The target is the thioredoxin-dependent peroxiredoxin of Tropheryma whipplei: MGGIVSNQVLPKGSFAPDFELVDQNGATVVLSEVAAKKDVVLFFFPLAFSGICTDELIQVRDSLDSFKSFEVFALSVDSKFTLRAYSESQGFSFALLSDFWPHGGVAKQFGAFLEDVGVASRSTFIVGKDLKIKASFFSGIHEPRDFSEIRAALAS

The starting binder is a nanobody, numbered sequentially along its chain: QVQLAESGGGLVQPGGSLRLSCSASGGLDDYYETGWYRQAPGKQRELVASILSKNRGRTNYADSVKGRFTISRDNVEKRVYLEMNNLKPEDTAVYYCNAVTYGGVYWGQGTQVTVSS

In silico complex, binder last:
Amino acid sequence: MGGIVSNQVLPKGSFAPDFELVDQNGATVVLSEVAAKKDVVLFFFPLAFSGICTDELIQVRDSLDSFKSFEVFALSVDSKFTLRAYSESQGFSFALLSDFWPHGGVAKQFGAFLEDVGVASRSTFIVGKDLKIKASFFSGIHEPRDFSEIRAALAS
Amino acid sequence: QVQLAESGGGLVQPGGSLRLSCSASGGLDDYYETGWYRQAPGKQRELVASILSKNRGRTNYADSVKGRFTISRDNVEKRVYLEMNNLKPEDTAVYYCNAVTYGGVYWGQGTQVTVSS
């Protein structure tokens, strides 16, 4: 008797898979290296320039006090060039990481990749200095994040 | 496609022991991480224990189970085990094994563990 296998975001307490991605400027970001210095917030999002993505990332940009103790990254399958244009158009102060190739590879390891549409979900991970997930939240492609629960987790 | 199946759950008295087993398709070294999680009624699924495929098989335990539970793997039998000792009523939950792979995170169907006097 075999079990049914399904994807879900990695829950609280899990090891966060390490990754090495480039940001919108081509700078290398290694999760384990950043986390060793400062707790990290990862905002996965579907695609640059879409309405919900932009509203949410503007909300992050405009709420700096909530994130002052954290290193913040947003991640999508866009190329670094698209992410650069996006960041410049909106004045984002946090790094945007390109999960372009292998396509969605990092999102897949976090359980944050939507196979049927080929983009990341609106999932959020708070990663501690020990590389353990302190909190994780899922939102689908059509559902905005619940920032109240995210802010509560940042304050704990 | 990864297929996982749990076994070994059951009813046990406080202070008792159980051994959970998870069968996994393919070689265990092909996974980044395998582990055990649990979910009690009305609660969120939480980590119990996990073990990396690489990095000398580093383990991770929830504070509530340290010293009582041990995770291990057997590449010959393609199984991941959870040895559960000194069981307490608060350990009552459905226990799920998982695998983190390049292609995603996969879960089994779960096995019930009930600790009751």

All structures and effects on binding described here are computed, and none has been measured.

## Mutant 1: Ser50→Thr

The predicted change in binding for Ser50→Thr, in the binder's CDR2, is a decrease. Threonine keeps the hydroxyl and adds a methyl group. Neither the mutant nor its parent sequence, the starting design, docks reliably, so contacts cannot explain the loss.

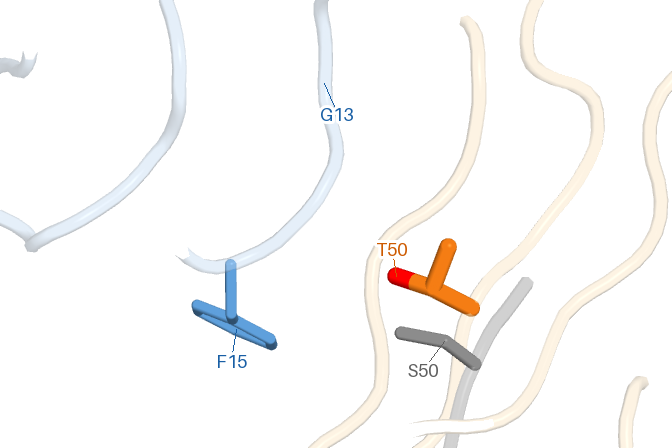
Ser50→Thr beside the target's Gly13 and Phe15, with the old side chain gray, the new one orange and target residues blue. The close-ups each come from a single predicted structure, whose polar contacts are dashed; the text counts only contacts that most of the models share.

## Mutant 2: Val105→Ala and Tyr106→Arg

Weaker binding is computed for Val105→Ala with Tyr106→Arg, both in CDR3. One trims a hydrophobic side chain and the other trades an aromatic ring for a positive charge. Their effects cannot be separated, and the pose remains uncertain.

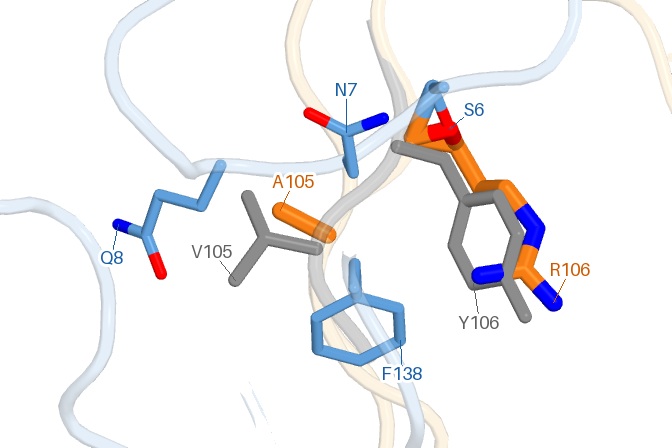
Val105→Ala and Tyr106→Arg, with the old binder laid onto the new pose, and the target's Ser6, Asn7, Gln8 and Phe138.

## Mutant 3: Thr101→Gln

Thr101→Gln, in CDR3, is expected to weaken binding. Glutamine is longer and more flexible than threonine, but there are no dependable contacts to compare.

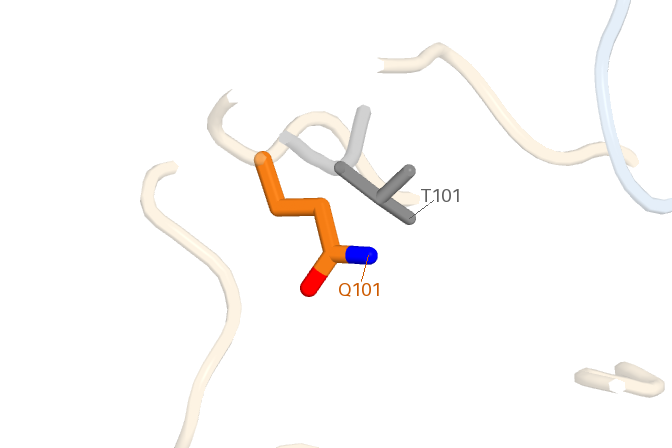
Thr101→Gln, with no target residue close enough to be drawn.

## Mutant 4: Val105→Pro

Relative to the parent sequence, Val105→Pro reduces predicted binding. Proline restricts the backbone and removes its hydrogen-bond donor, which might matter here, though the docking is too uncertain to tell.

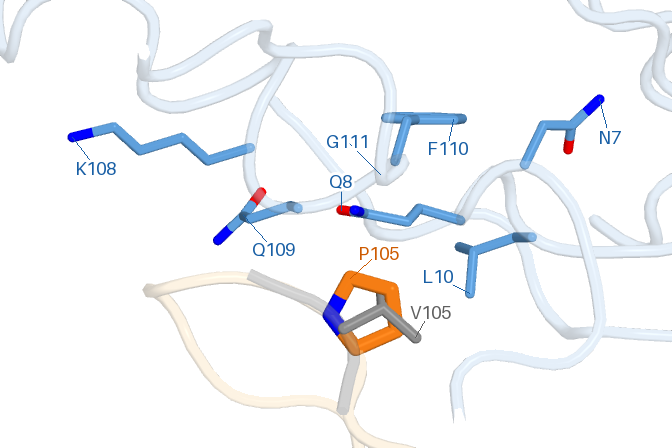
Val105→Pro with the target's Asn7, Gln8, Leu10 and Lys108 through Gly111.

## Mutant 5: Gly104→Tyr

In the model, Gly104→Tyr makes the binder less sticky toward the target. It puts a large ring where CDR3 had no side chain, and no trustworthy pose emerges.

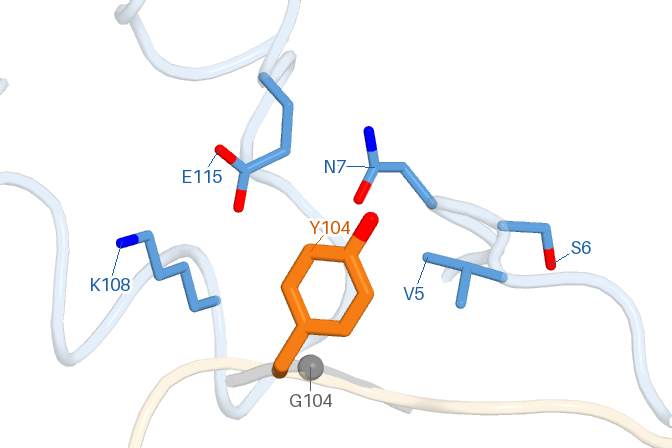
Gly104→Tyr with the target's Val5, Ser6, Asn7, Lys108 and Glu115.

## Mutant 6: Tyr106→Glu

Predicted affinity after Tyr106→Glu stands below that of the parent sequence. Both charged replacements for this ring have now fared worse, although arginine came with a second edit. The binder's placement is still unresolved.

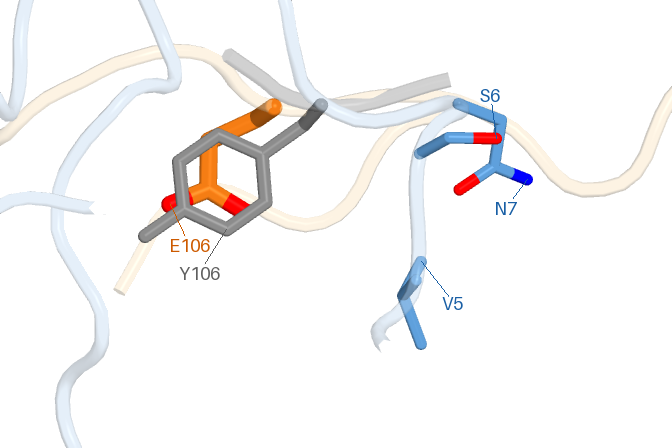
Tyr106→Glu with the target's Val5, Ser6 and Asn7.

## Mutant 7: Val105→His

For Val105→His, the computed change in binding is a decrease. A polar ring replaces a small hydrocarbon, with no reliable contacts to show why that hurts.

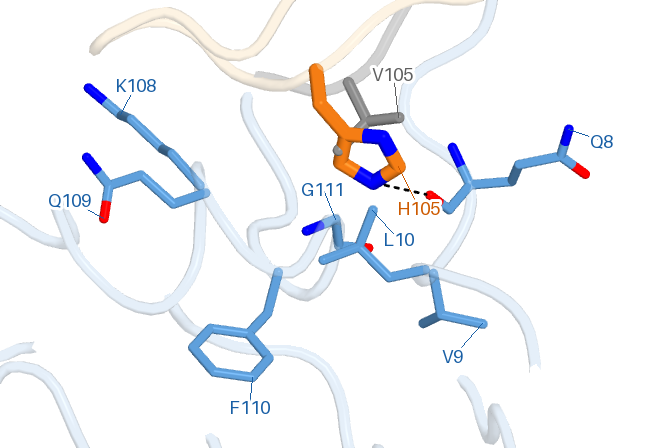
Val105→His with the target's Gln8 through Leu10 and Lys108 through Gly111.

## Mutant 8: Ser50→Leu

The calculation gives weaker binding for Ser50→Leu, again without a settled pose. Leucine and threonine are both bulkier than serine, so this position may prefer a small residue.

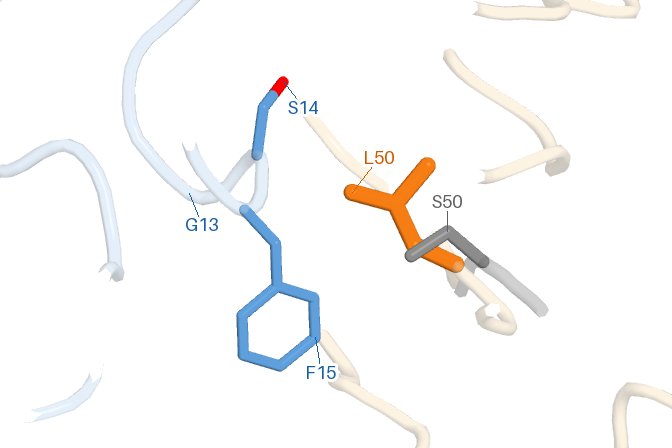
Ser50→Leu with the target's Gly13, Ser14 and Phe15.

## Mutant 9: Val100→Phe

On this prediction, Val100→Phe in CDR3 would make binding weaker. The side chain stays hydrophobic but grows considerably. With the docking in doubt, crowding is only a guess.

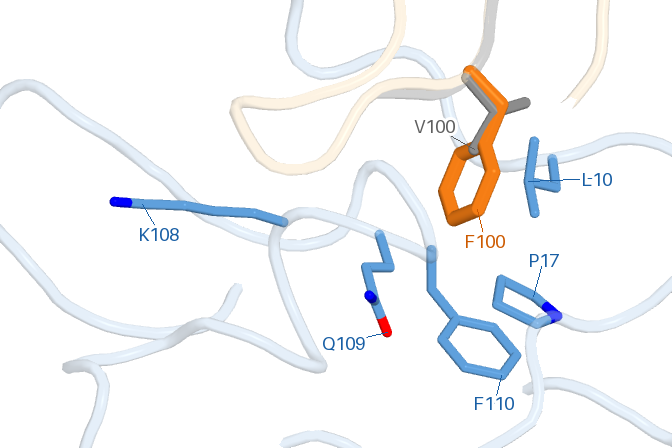
Val100→Phe with the target's Leu10, Pro17, Lys108, Gln109 and Phe110.

## Mutant 10: Gly104→Ala

Gly104→Ala reduces modelled binding, and the pose stays uncertain. Since a methyl group and a ring both lose ground, the loop may need glycine's backbone freedom. The parent sequence is still the starting design.

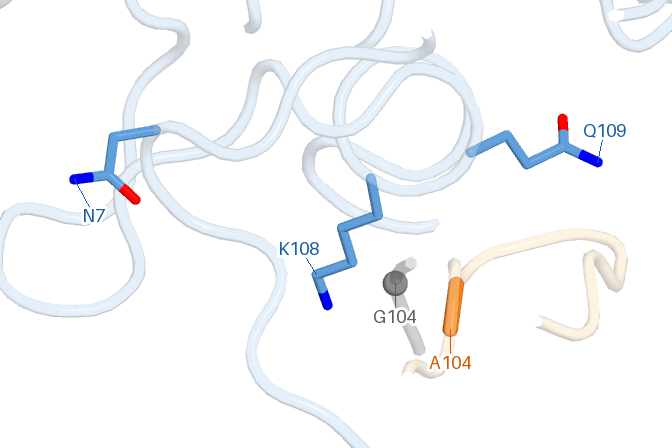
Gly104→Ala with the target's Asn7, Lys108 and Gln109.

## Mutant 11: Tyr32→Leu

Tyr32→Leu, in CDR1, is predicted to make the binder far stickier toward the target. For the first time the complex is modelled with confidence, and Leu32 rests against the target's Gln109. The smaller, nonaromatic side chain may let the binder settle where tyrosine did not, though tyrosine has no reliable pose for comparison. This mutant becomes the parent sequence.

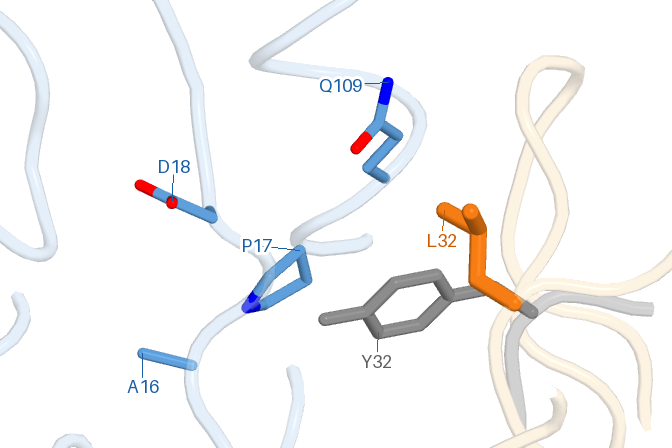
Tyr32→Leu with the target's Ala16, Pro17, Asp18 and Gln109.

## Mutant 12: Leu52→Arg and Tyr106→Phe

After Leu52→Arg in CDR2 and Tyr106→Phe in CDR3, computed affinity stands above that of the parent sequence. Arg52 lies against the target's Phe15, as leucine did, and arginine's long chain and flat, charged tip can suit an aromatic ring. Tyr106 only grazed the target's Gly3, and Phe106 has no lasting contact.

Elsewhere, the binder's Asn60 loses its packing against the target's Lys132, and the binder's Trp107 leaves the target's Val5. These contacts do not account for the gain, and neither edit can be credited alone. Both are carried forward.

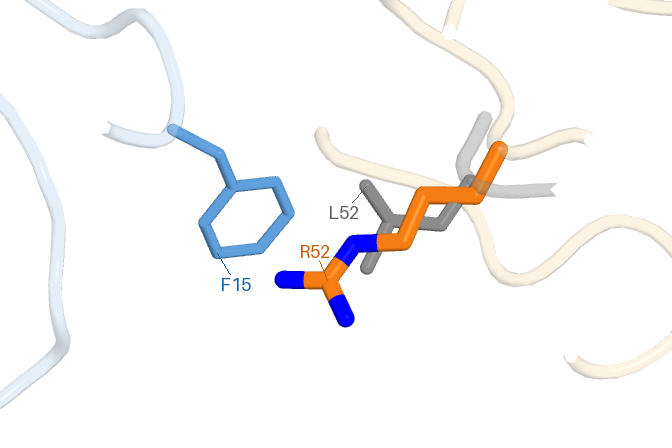
Leu52→Arg with the target's Phe15.

## Mutant 13: Tyr102→Asn

The predicted change in binding for Tyr102→Asn, in CDR3, is essentially none. Tyrosine brushes the target's Gly105, Lys108 and Gln109, whereas asparagine forms a hydrogen bond to Gln109. That bond may only repay the lost contact and the cost of shedding water. The parent sequence keeps Tyr102.

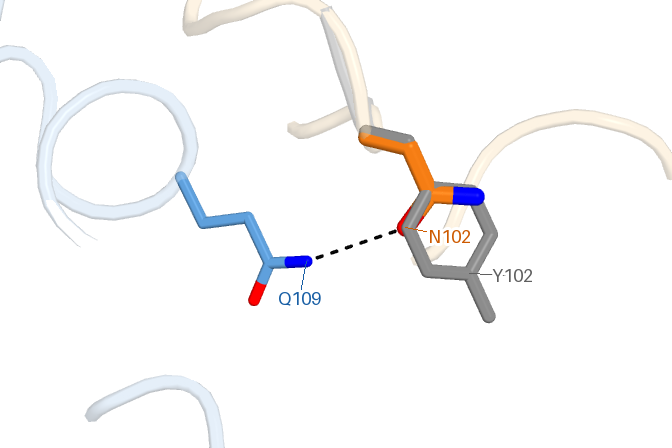
Tyr102→Asn with the target's Gln109.

## Mutant 14: Val105→Leu

Tighter binding is computed for Val105→Leu. Valine touches the target's Leu10 and Gly111. Leucine keeps both, also reaches the target's Gln109, and forms a backbone-to-backbone hydrogen bond with its Lys108. The longer hydrocarbon probably fills this spot better and helps seat CDR3, which alanine, proline and histidine may not have done in the starting design.

The binder's Arg45 also gains packing against the target's Gln8. Its Thr101 gains a backbone hydrogen bond to the target's Gln109, while Leu32 loses touch with that residue. This mutant becomes the parent sequence.

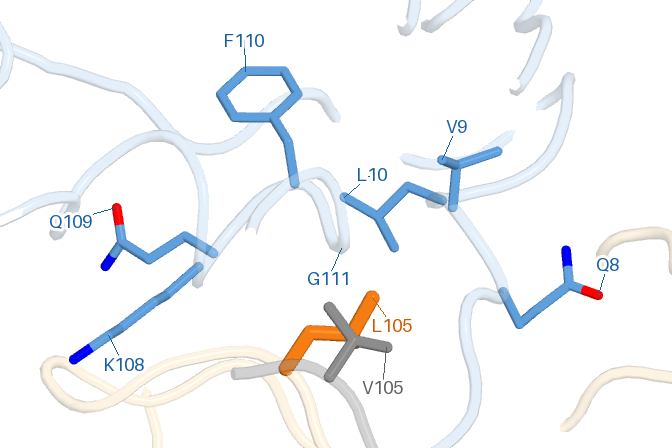
Val105→Leu with the target's Gln8 through Leu10 and Lys108 through Gly111.

## Mutant 15: Leu105→Asp

On this prediction, Leu105→Asp would make binding far weaker. Leucine's packing and backbone hydrogen bond give way to a complex that can no longer be placed reliably. A short, charged side chain is probably costly to bury against the target's Leu10, even with Lys108 nearby. Leu105 stays.

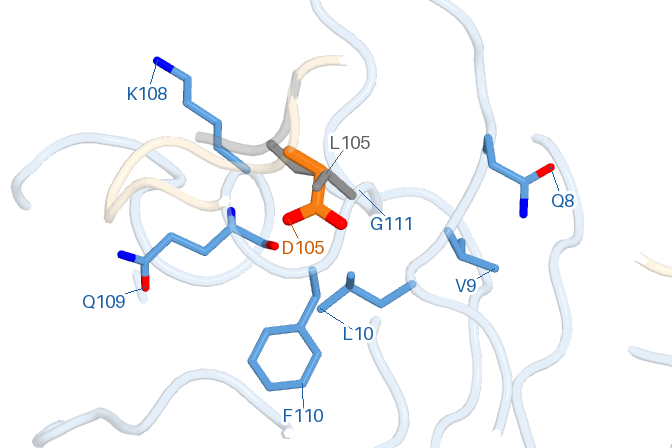
Leu105→Asp, laid onto the earlier design's pose, with the target's Gln8 through Leu10 and Lys108 through Gly111.

## What the target wants

The best design is mutant 14, which carries Tyr32→Leu, Leu52→Arg, Val105→Leu and Tyr106→Phe and is predicted to bind far better than the start: QVQLAESGGGLVQPGGSLRLSCSASGGLDDYLETGWYRQAPGKQRELVASIRSKNRGRTNYADSVKGRFTISRDNVEKRVYLEMNNLKPEDTAVYYCNAVTYGGLFWGQGTQVTVSS

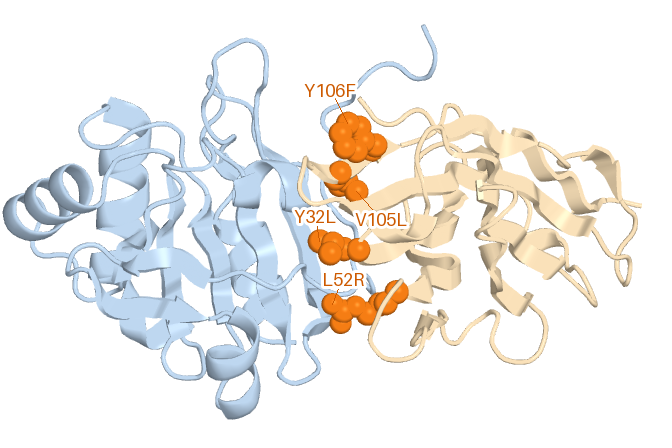
The final complex, with the target pale blue, the binder pale orange and side chains that differ from the start as orange spheres.

The modelled site joins a loop region near the target's N-terminus, the helical Lys108 and Gln109, and Lys132 on a strand. CDR3 bridges loop and helix through Leu105, with Thr101 bonded to the target's Gln109 and Val100 against its Pro17. The target's Phe15 is covered by the binder's Glu33, Arg58 and Asn60, and Asn60 also hydrogen-bonds to the target's Lys132 and Gly13 backbone.

The framework supplies much of the rest. Its Tyr37 packs against the target's Pro11 and Ser14 and hydrogen-bonds to the latter. Trp107 covers the target's Gln8 and Pro11, Arg45 meets Gln8, and Leu47 meets Gly13.

The predictions favor a medium-sized aliphatic side chain at binder position 105 and disfavor aspartate there, as well as proline or histidine. They favor leucine over tyrosine at 32, even though its direct contact does not persist. Arg52 and Phe106 are supported only as a pair, and an added hydrogen bond at 102 brings no predicted gain. More tentatively, since the evidence comes from uncertain poses, they favor keeping Ser50, Val100, Thr101 and Gly104, and avoiding extra bulk at those positions or a charge at 106.